# Fitting a nanobody to a NUDIX domain protein

A surface that mixes exposed hydrocarbon with charged groups poses a chemical problem: a binder must cover the greasy parts without stripping water from charges it cannot compensate. The target here, a NUDIX domain-containing protein from a Candidatus Saccharibacteria bacterium, offers such a surface. Every structure and every effect on binding described below is predicted by computation, not measured.

Target sequence: MVERQQVRLAVYIIFRNQEGKILFIRRHNTGWKDGEYTLPAGHVDPGETAISACIHESFEEVCLKIKPEDLRLINTTQYQKPDASEPNYINLYFECLDYEGSPRIGEPEKCDDLIWVGTNEFHTIPIIDSVLLSLKAALNNIPYSSIGFKNK

Starting nanobody: EVQLVESGGGLVQPGGSLRLSCAASGRDLSDFDMGWFRQAPGKGRELVASINAVNGFTYYPDSVEGRFTISRDNAKRMVYLQMNSLRAEDTAVYYCAAADIDDTFEENGYWGQGTQVTVSS

Backbone model:
Amino acid sequence: MVERQQVRLAVYIIFRNQEGKILFIRRHNTGWKDGEYTLPAGHVDPGETAISACIHESFEEVCLKIKPEDLRLINTTQYQKPDASEPNYINLYFECLDYEGSPRIGEPEKCDDLIWVGTNEFHTIPIIDSVLLSLKAALNNIPYSSIGFKNK
Amino acid sequence: EVQLVESGGGLVQPGGSLRLSCAASGRDLSDFDMGWFRQAPGKGRELVASINAVNGFTYYPDSVEGRFTISRDNAKRMVYLQMNSLRAEDTAVYYCAAADIDDTFEENGYWGQGTQVTVSS
């Protein structure tokens, strides 16, 4: 039997404010890339869709309520973590321009900062590399990216 | 995958300056976070400067902030550490290090063999 590529699914949500700035959160006490900024994000759990994951992660992480019709998939990234023994990911980058509420830290045990960053200001903060590469691709209308595949 | 060779170390008086260089060969340097570490005798290795591959964000610990500057020239495959206002406590072996995207220097980093900097009072 030919073995097939297995992947985990994750969603990343791009929120913009009225100035067009993008919402970032800083990782804290997670054991990976702590002190670096990322987008609101989470795994797609068994039995749920990527849209469902976006909705509950948005509320859980940043206290924003969103509707499925306000999400647009703008980049898919095939991602291999540096440890090649870790599973591959398909990371789905959704844009969400309409939401209810004001962003707040929803999971303070895992997140200790929340900021709006202009697209010309990314160099002013430490952003997780793979997230920034995928975000730049998304903002430049590049629908597919691959990151971390060193031996192929 | 990438090989790193440091140079530019030496003996300098307190208050003086040195510029360390790190020459890279192998993979494209633009794919790596780059850092400078130092290790004084009997102490652990500590990060003194880093520069992010993707957005160019630089980091310096308080002990060297304002005195040390990391820079890179990807076309020349070089990384530099400008060290100003040197102090006796800056005496150490200085190492150039590279880490792949989303990796860390400590786990899967590529390291040079180091260059000695001695600041004598």
């Amino acid at each position: 039997m030919v073995e097939r590529q297995q992947v985990r699914l994750a969603v990343y949500i791009i929120f913009r404010n009225q100035e067009g700035k993008i919402l970032f959160i800083r990782r804290h006490n997670t054991g990976w890339k702590d002190g670096e900024y990322t987008l609101p994000a989470g795994h797609v759990d068994p039995g749920e869709t990527a849209i469902s994951a976006c909705i509950h992660e948005s509320f859980e992480e940043v206290c924003l309520k969103i509707k499925p019709e306000d999400l647009r998939l703008i980049n898919t990234t095939q991602y291999q973590k540096p440890d090649a023994s870790e599973p591959n990911y398909i990371n789905l980058y959704f844009e969400c321009l309409d939401y209810e509420g004001s962003p707040r830290i929803g999971e303070p045990e895992k997140c200790d900062d929340l900021i709006w960053v202009g697209t010309n200001e990314f160099h002013t903060i430490p952003i997780i590399d793979s997230v920034l590469l995928s975000l730049k691709a998304a903002l430049n209308n590049i629908p597919y990216s691959s990151i971390g595949f060193k031996n192929k | 995958e990438v090989q790193l060779v440091e140079s530019g170390g030496g003996l300098v008086q307190p208050g003086g300056s040195l510029r360390l260089s790190c020459a890279a060969s192998g993979r494209d340097l633009s794919d790596f976070d780059m850092g400078w570490f130092r290790q004084a005798p009997g102490k652990g290795r500590e990060l003194v400067a880093s520069i992010n591959a993707v957005n160019g964000f630089t980091y310096y610990p308080d002990s060297v902030e304002g005195r040390f500057t990391i820079s890179r020239d990807n076309a020349k495959r070089m990384v530099y550490l400008q060290m100003n206002s040197l102090r006796a406590e800056d005496t150490a072996v200085y190492y150039c290090a590279a880490a792949d995207i989303d990796d860390t220097f400590e786990e899967n980093g590529y390291w040079g063999q180091g260059t000695q900097v001695t600041v004598s009072s």

Residues are numbered sequentially along each chain, not by an antibody scheme. Each round mutates the parent, meaning the best design so far.

## 1. T104D

The binder's Thr104, in CDR3, makes no lasting contact with the target. Can an aspartate here matter?

The modelled interface improves, and T104D is carried forward. Asp104 makes no lasting contact either, but the binder's Ile101 now touches target Leu133, and its Asp102 gains a backbone hydrogen bond to target Lys33. The effect may be indirect, through the shape of the loop.

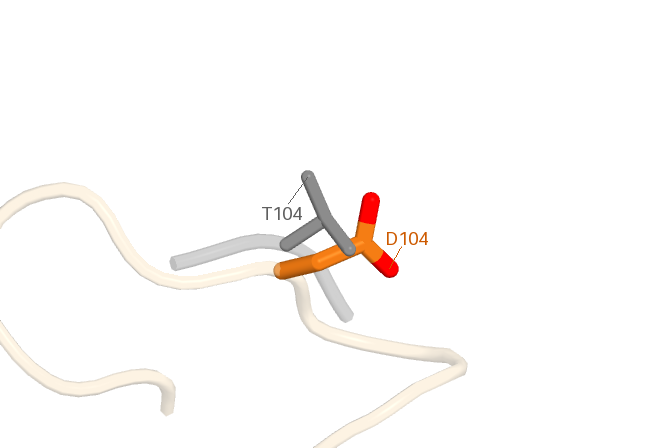
T104D, with no target residue near enough to draw; close-ups show old side chains in gray, new ones in orange and target residues in blue. Only one of the repeated predictions is pictured each time, with dashes for its possible hydrogen bonds; a bond that most other predictions lack is treated as absent in the text.

## 2. N52Y

In CDR2, the binder's Asn52 hydrogen-bonds to target Asp129. What does a tyrosine do in its place?

Predicted affinity falls sharply, and the variant cannot be placed reliably. In this parent, the ring may be hard to accommodate, or the asparagine's bond hard to spare.

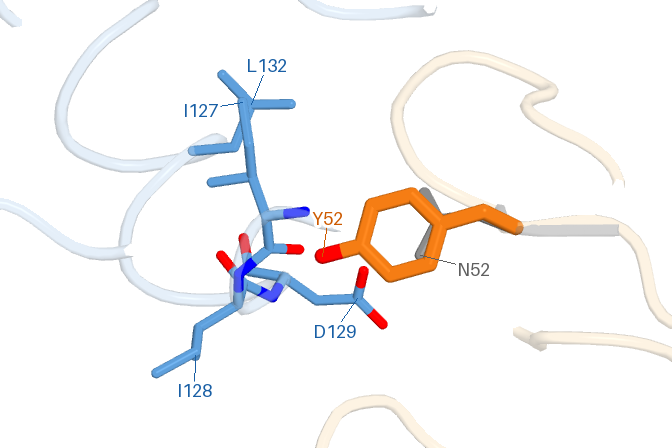
N52Y overlaid on the parent's pose, with target Ile127, Ile128, Asp129 and Leu132.

## 3. D100T/D102A

The binder's Asp100 forms a salt bridge with target Lys150. Its Asp102 lies against target Trp32 and Pro82 and hydrogen-bonds to Lys33, Tyr79, Asp129 and Ser130, though it shares Asp129's charge. What follows when both CDR3 acids go?

The modelled interaction gets much weaker, with no dependable binding geometry. Losing the polar network probably outweighs any relief from repulsion, but the two mutations cannot be judged separately.

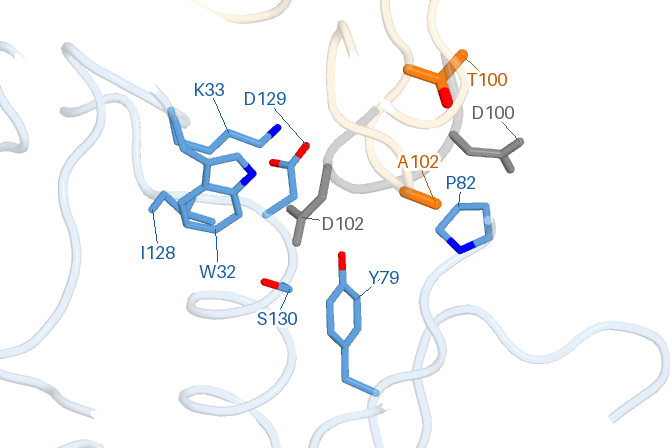
D100T/D102A, with target residues including Trp32, Lys33, Tyr79, Asp129 and Ser130.

## 4. F57M/I101N

The binder's Phe57, in CDR2, covers target Thr124, Ile125 and Pro126, while its Ile101 meets Asp129 and Leu133. How do methionine and asparagine compare?

The modelled interface deteriorates greatly, leaving the binder's position uncertain. Methionine lacks a flat ring and asparagine is polar, so either could spoil nonpolar packing.

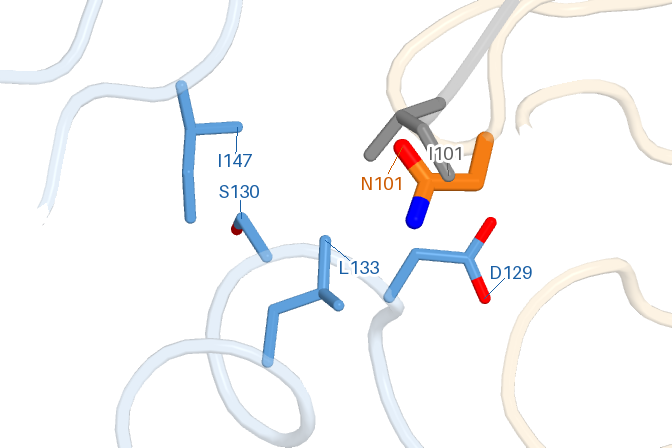
I101N overlaid on the parent's pose, with target Asp129, Ser130, Leu133 and Ile147.

## 5. V54L

From CDR2, the binder's Val54 rests against Asp129, Leu132 and Leu133 on a target helix. What does leucine's extra carbon do?

It brings a steep fall in predicted affinity, and no trustworthy pose emerges. Both side chains are hydrophobic, which points to size or branching as the cause.

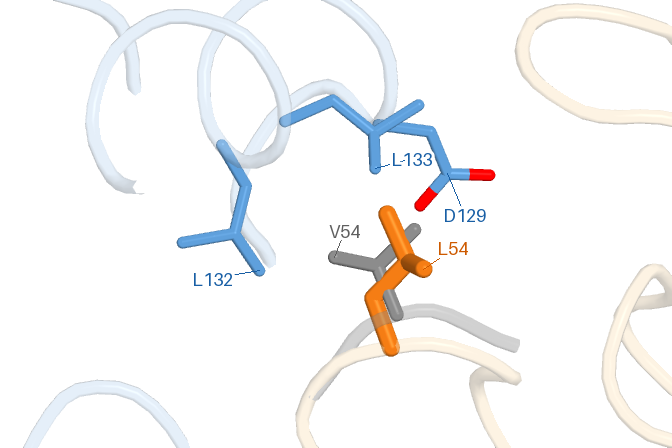
V54L, with target Asp129, Leu132 and Leu133.

## 6. D103W

The binder's Asp103, in CDR3, touches target Pro82. How does a bulky tryptophan fare?

Predicted affinity is essentially unchanged, so the parent stays. Trp103 also touches Pro82 and finds no further partner. Such different residues scoring alike suggests a permissive position at the rim.

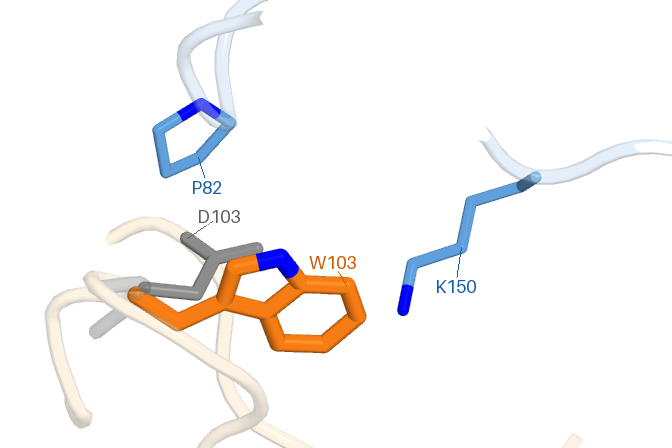
D103W, with target Pro82 and Lys150.

## 7. I101K/D103L

The binder's Ile101 contacts target Asp129 and Leu133, and its Asp103 contacts Pro82. What happens with lysine and leucine there?

The modelled interaction gets far weaker, and no clear arrangement is found. Since position 103 tolerates tryptophan, suspicion falls on Lys101, which would put a charge beside the target's leucine. That mutation is not tested alone.

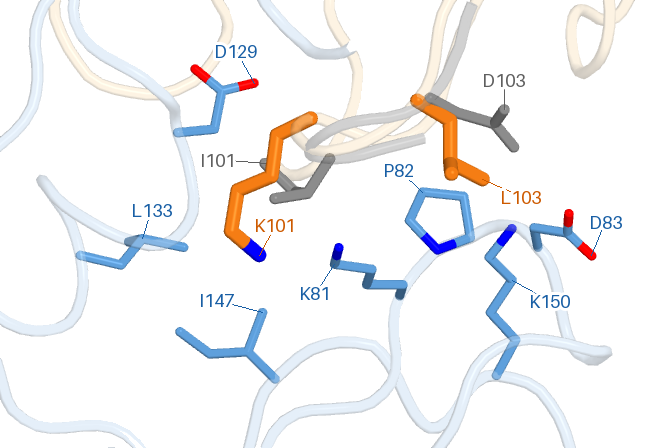
I101K/D103L overlaid on the parent's pose, with target residues including Pro82, Asp129, Leu133 and Lys150.

## 8. N52D/F57I

The binder's Asn52 bonds to target Asp129, and its Phe57 lies over Thr124 to Pro126. What comes of an acid at the first position and a branched side chain at the second?

Predicted affinity falls a long way, and the docking becomes unreliable. Asp52 could repel Asp129, and isoleucine could fit worse than the ring; this round cannot apportion the loss.

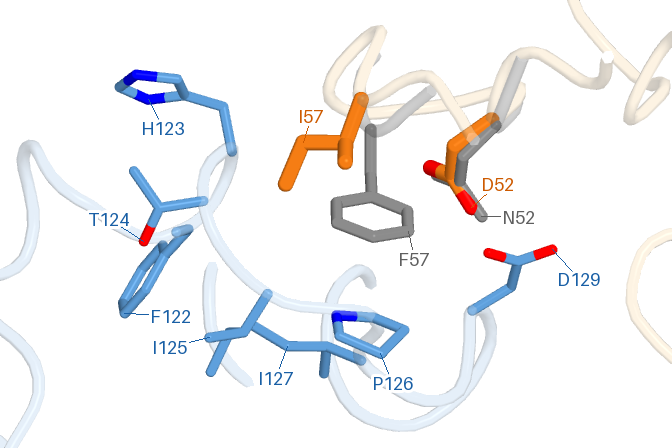
N52D/F57I overlaid on the parent's pose, with target Phe122 through Ile127 and Asp129.

## 9. D102T

The binder's Asp102 has hydrogen-bond partners that include target Tyr79 and Ser130. How does threonine, also able to form such bonds, compare?

The modelled interface deteriorates severely, with no convincing placement. A lone hydroxyl probably cannot reproduce the carboxylate's network, an explanation that also fits the alanine in round 3.

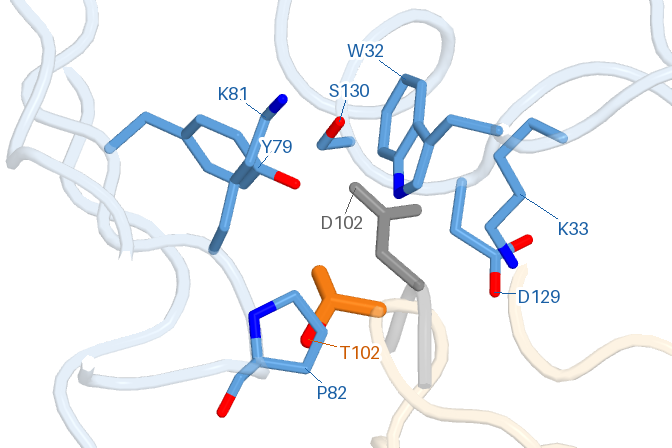
D102T overlaid on the parent's pose, with target residues including Trp32, Lys33, Tyr79 and Ser130.

## 10. V54R

The binder's Val54 touches target Asp129 as well as Leu132 and Leu133. What does a positively charged arginine do here?

The modelled interaction gets much weaker, and the complex is poorly defined. As with leucine, a longer side chain may not fit, whatever attraction Asp129 offers.

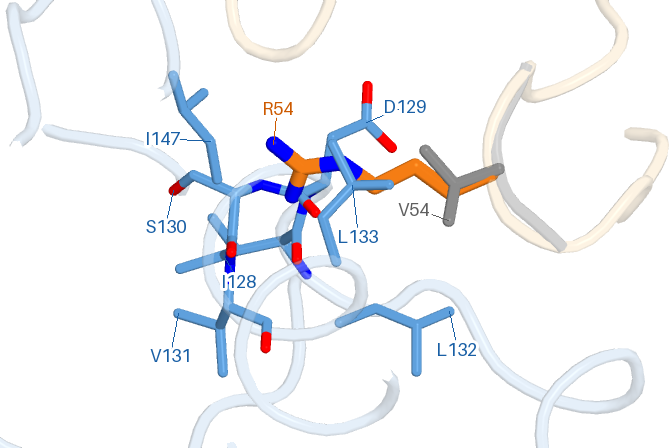
V54R overlaid on the parent's pose, with target Ile128 through Leu133 and Ile147.

## 11. D33A

In CDR1, the binder's Asp33 sits close to target Asp129. What is the effect of trimming it to alanine?

Predicted affinity rises, and D33A joins the parent. Ala33 has no persistent target contact. The binder's Val54 gains a backbone hydrogen bond to Asp129, while Asn52 loses its bond to that residue. Relief of repulsion between the acids is the likely benefit.

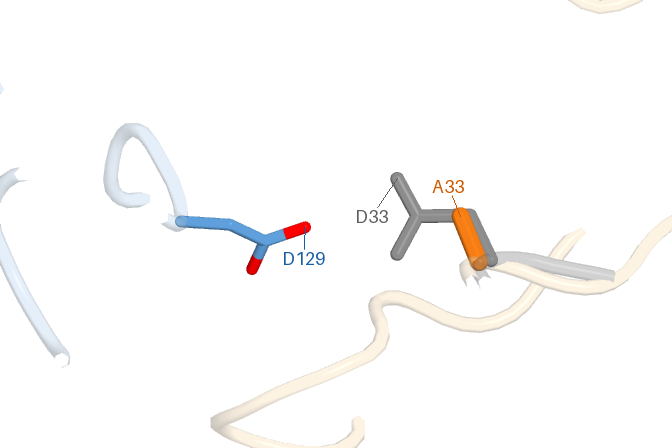
D33A, with target Asp129.

## 12. F57I

The binder's Phe57 still spans target Thr124, Ile125 and Pro126. How does isoleucine fare as a single mutation?

The modelled interface deteriorates markedly. Ile57 keeps those partners and adds His123, but the binder's Asn55 no longer nestles against target Phe122 and His123. The flat ring may help seat CDR2 as a whole.

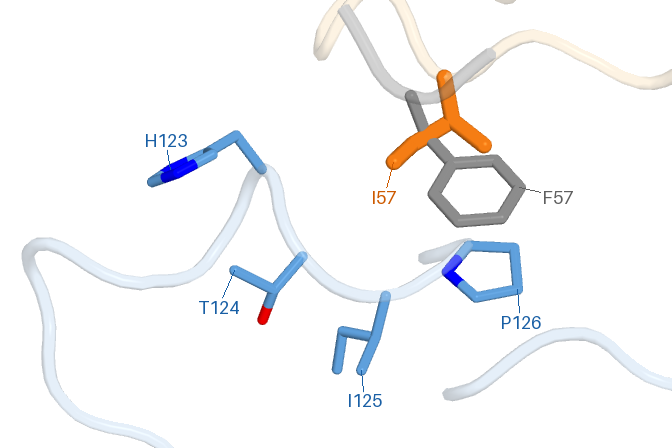
F57I, with target His123, Thr124, Ile125 and Pro126.

## 13. D28P/N52Y

The binder's Asp28, in CDR1, has no regular target contact, and its Asn52 now only grazes Pro126, Ile127 and Asp129. What do proline and tyrosine do together?

The modelled interaction gets stronger, and both mutations are kept. Pro28 makes no lasting contact, while Tyr52 hydrogen-bonds to target Glu36 and lies against Glu36, Pro126 and Asp129. The binder's Asp102 also loses its close approach to Asp129.

Why the contrast with round 2? Ala33 may leave room for the ring, and Asn52 no longer has a bond to lose. Pro28 may also contribute, so neither mutation earns sole credit.

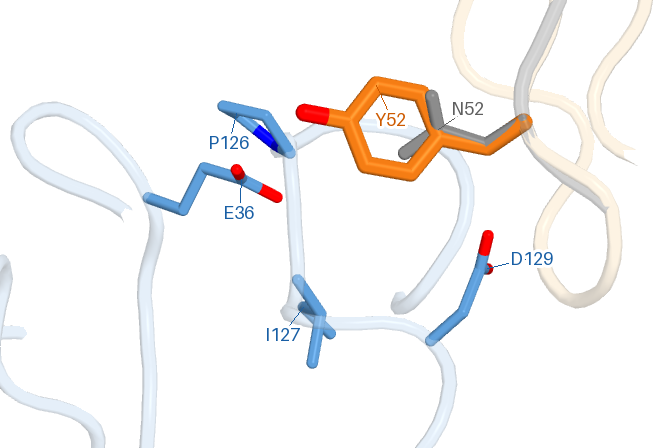
N52Y, with target Glu36, Pro126, Ile127 and Asp129.

## 14. V54Y

The binder's Val54 now contacts target Asp129, Leu132, Leu133 and Lys136, with a backbone bond to Asp129. What changes with tyrosine?

Predicted affinity falls substantially. Tyr54 keeps the backbone bond and touches Leu132, Leu133 and Lys136. The binder's Asn55 gains a backbone bond to Asp129 but loses its hydrogen bond to Phe122 and its packing against Phe122 and His123. Extra bulk appears to displace the loop.

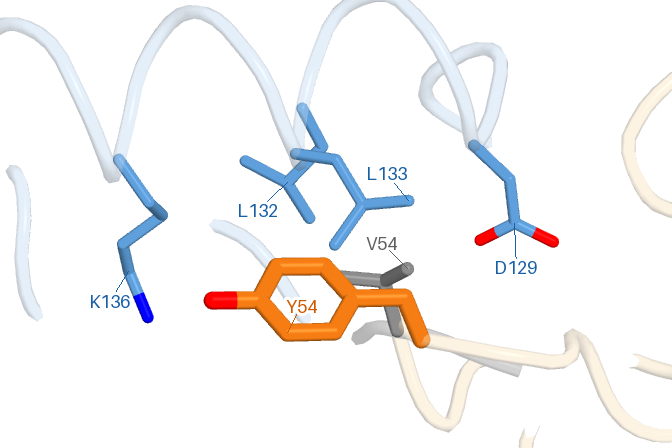
V54Y, with target Asp129, Leu132, Leu133 and Lys136.

## 15. A53K/F57Q

In CDR2, the binder's Ala53 makes a backbone hydrogen bond to target Asp129, and Phe57 covers Thr124 to Pro126. How do lysine and glutamine perform?

The modelled interaction gets far weaker, with no reliable pose. Losing the ring could suffice, given round 12, so the effect of Lys53 remains unknown.

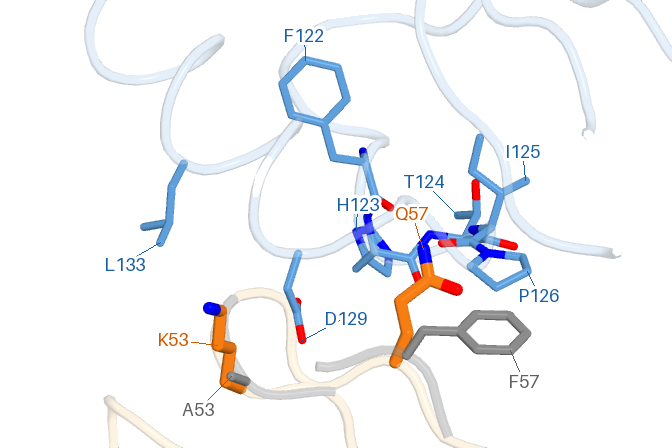
A53K/F57Q overlaid on the parent's pose, with target Phe122 through Pro126, Asp129 and Leu133.

## What this target wants

The best design comes from round 13 and carries D28P/D33A/N52Y/T104D. Its predicted affinity is far above the starting design's, although confidence in the modelled interface is only moderate.

Final nanobody: EVQLVESGGGLVQPGGSLRLSCAASGRPLSDFAMGWFRQAPGKGRELVASIYAVNGFTYYPDSVEGRFTISRDNAKRMVYLQMNSLRAEDTAVYYCAAADIDDDFEENGYWGQGTQVTVSS

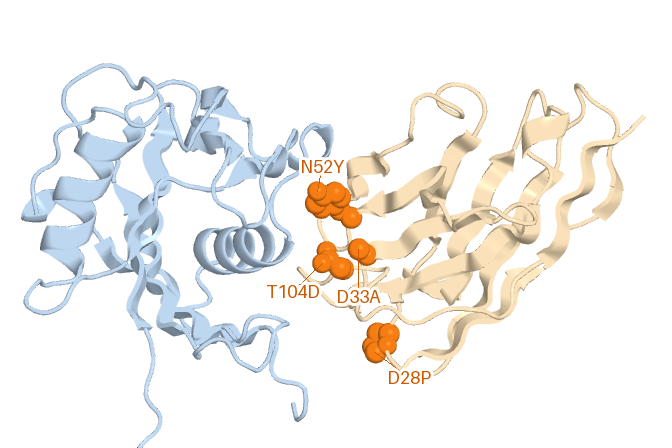
The final complex, with the target pale blue, the binder pale orange and side chains that differ from the start as orange spheres.

The predictions favor a close-fitting CDR2: a compact valine at 54 against target Leu132 and Leu133, and phenylalanine at 57 over Thr124 to Pro126. Asn55, never mutated, bonds to the target backbone at Phe122 and Ile125. Tyrosine at 52 reaches target Glu36, but is favored only in the design that also has Ala33 and Pro28.

In CDR3, they favor aspartate at 102 for target Tyr79 and Ser130, and probably a hydrophobic residue at 101 beside Leu133. Asp104 seems to help indirectly, and position 103 accepts either aspartate or tryptophan.

They argue against enlarging position 54, removing the ring at 57, replacing the carboxylate at 102, or leaving an acid at binder position 33 next to the target's Asp129.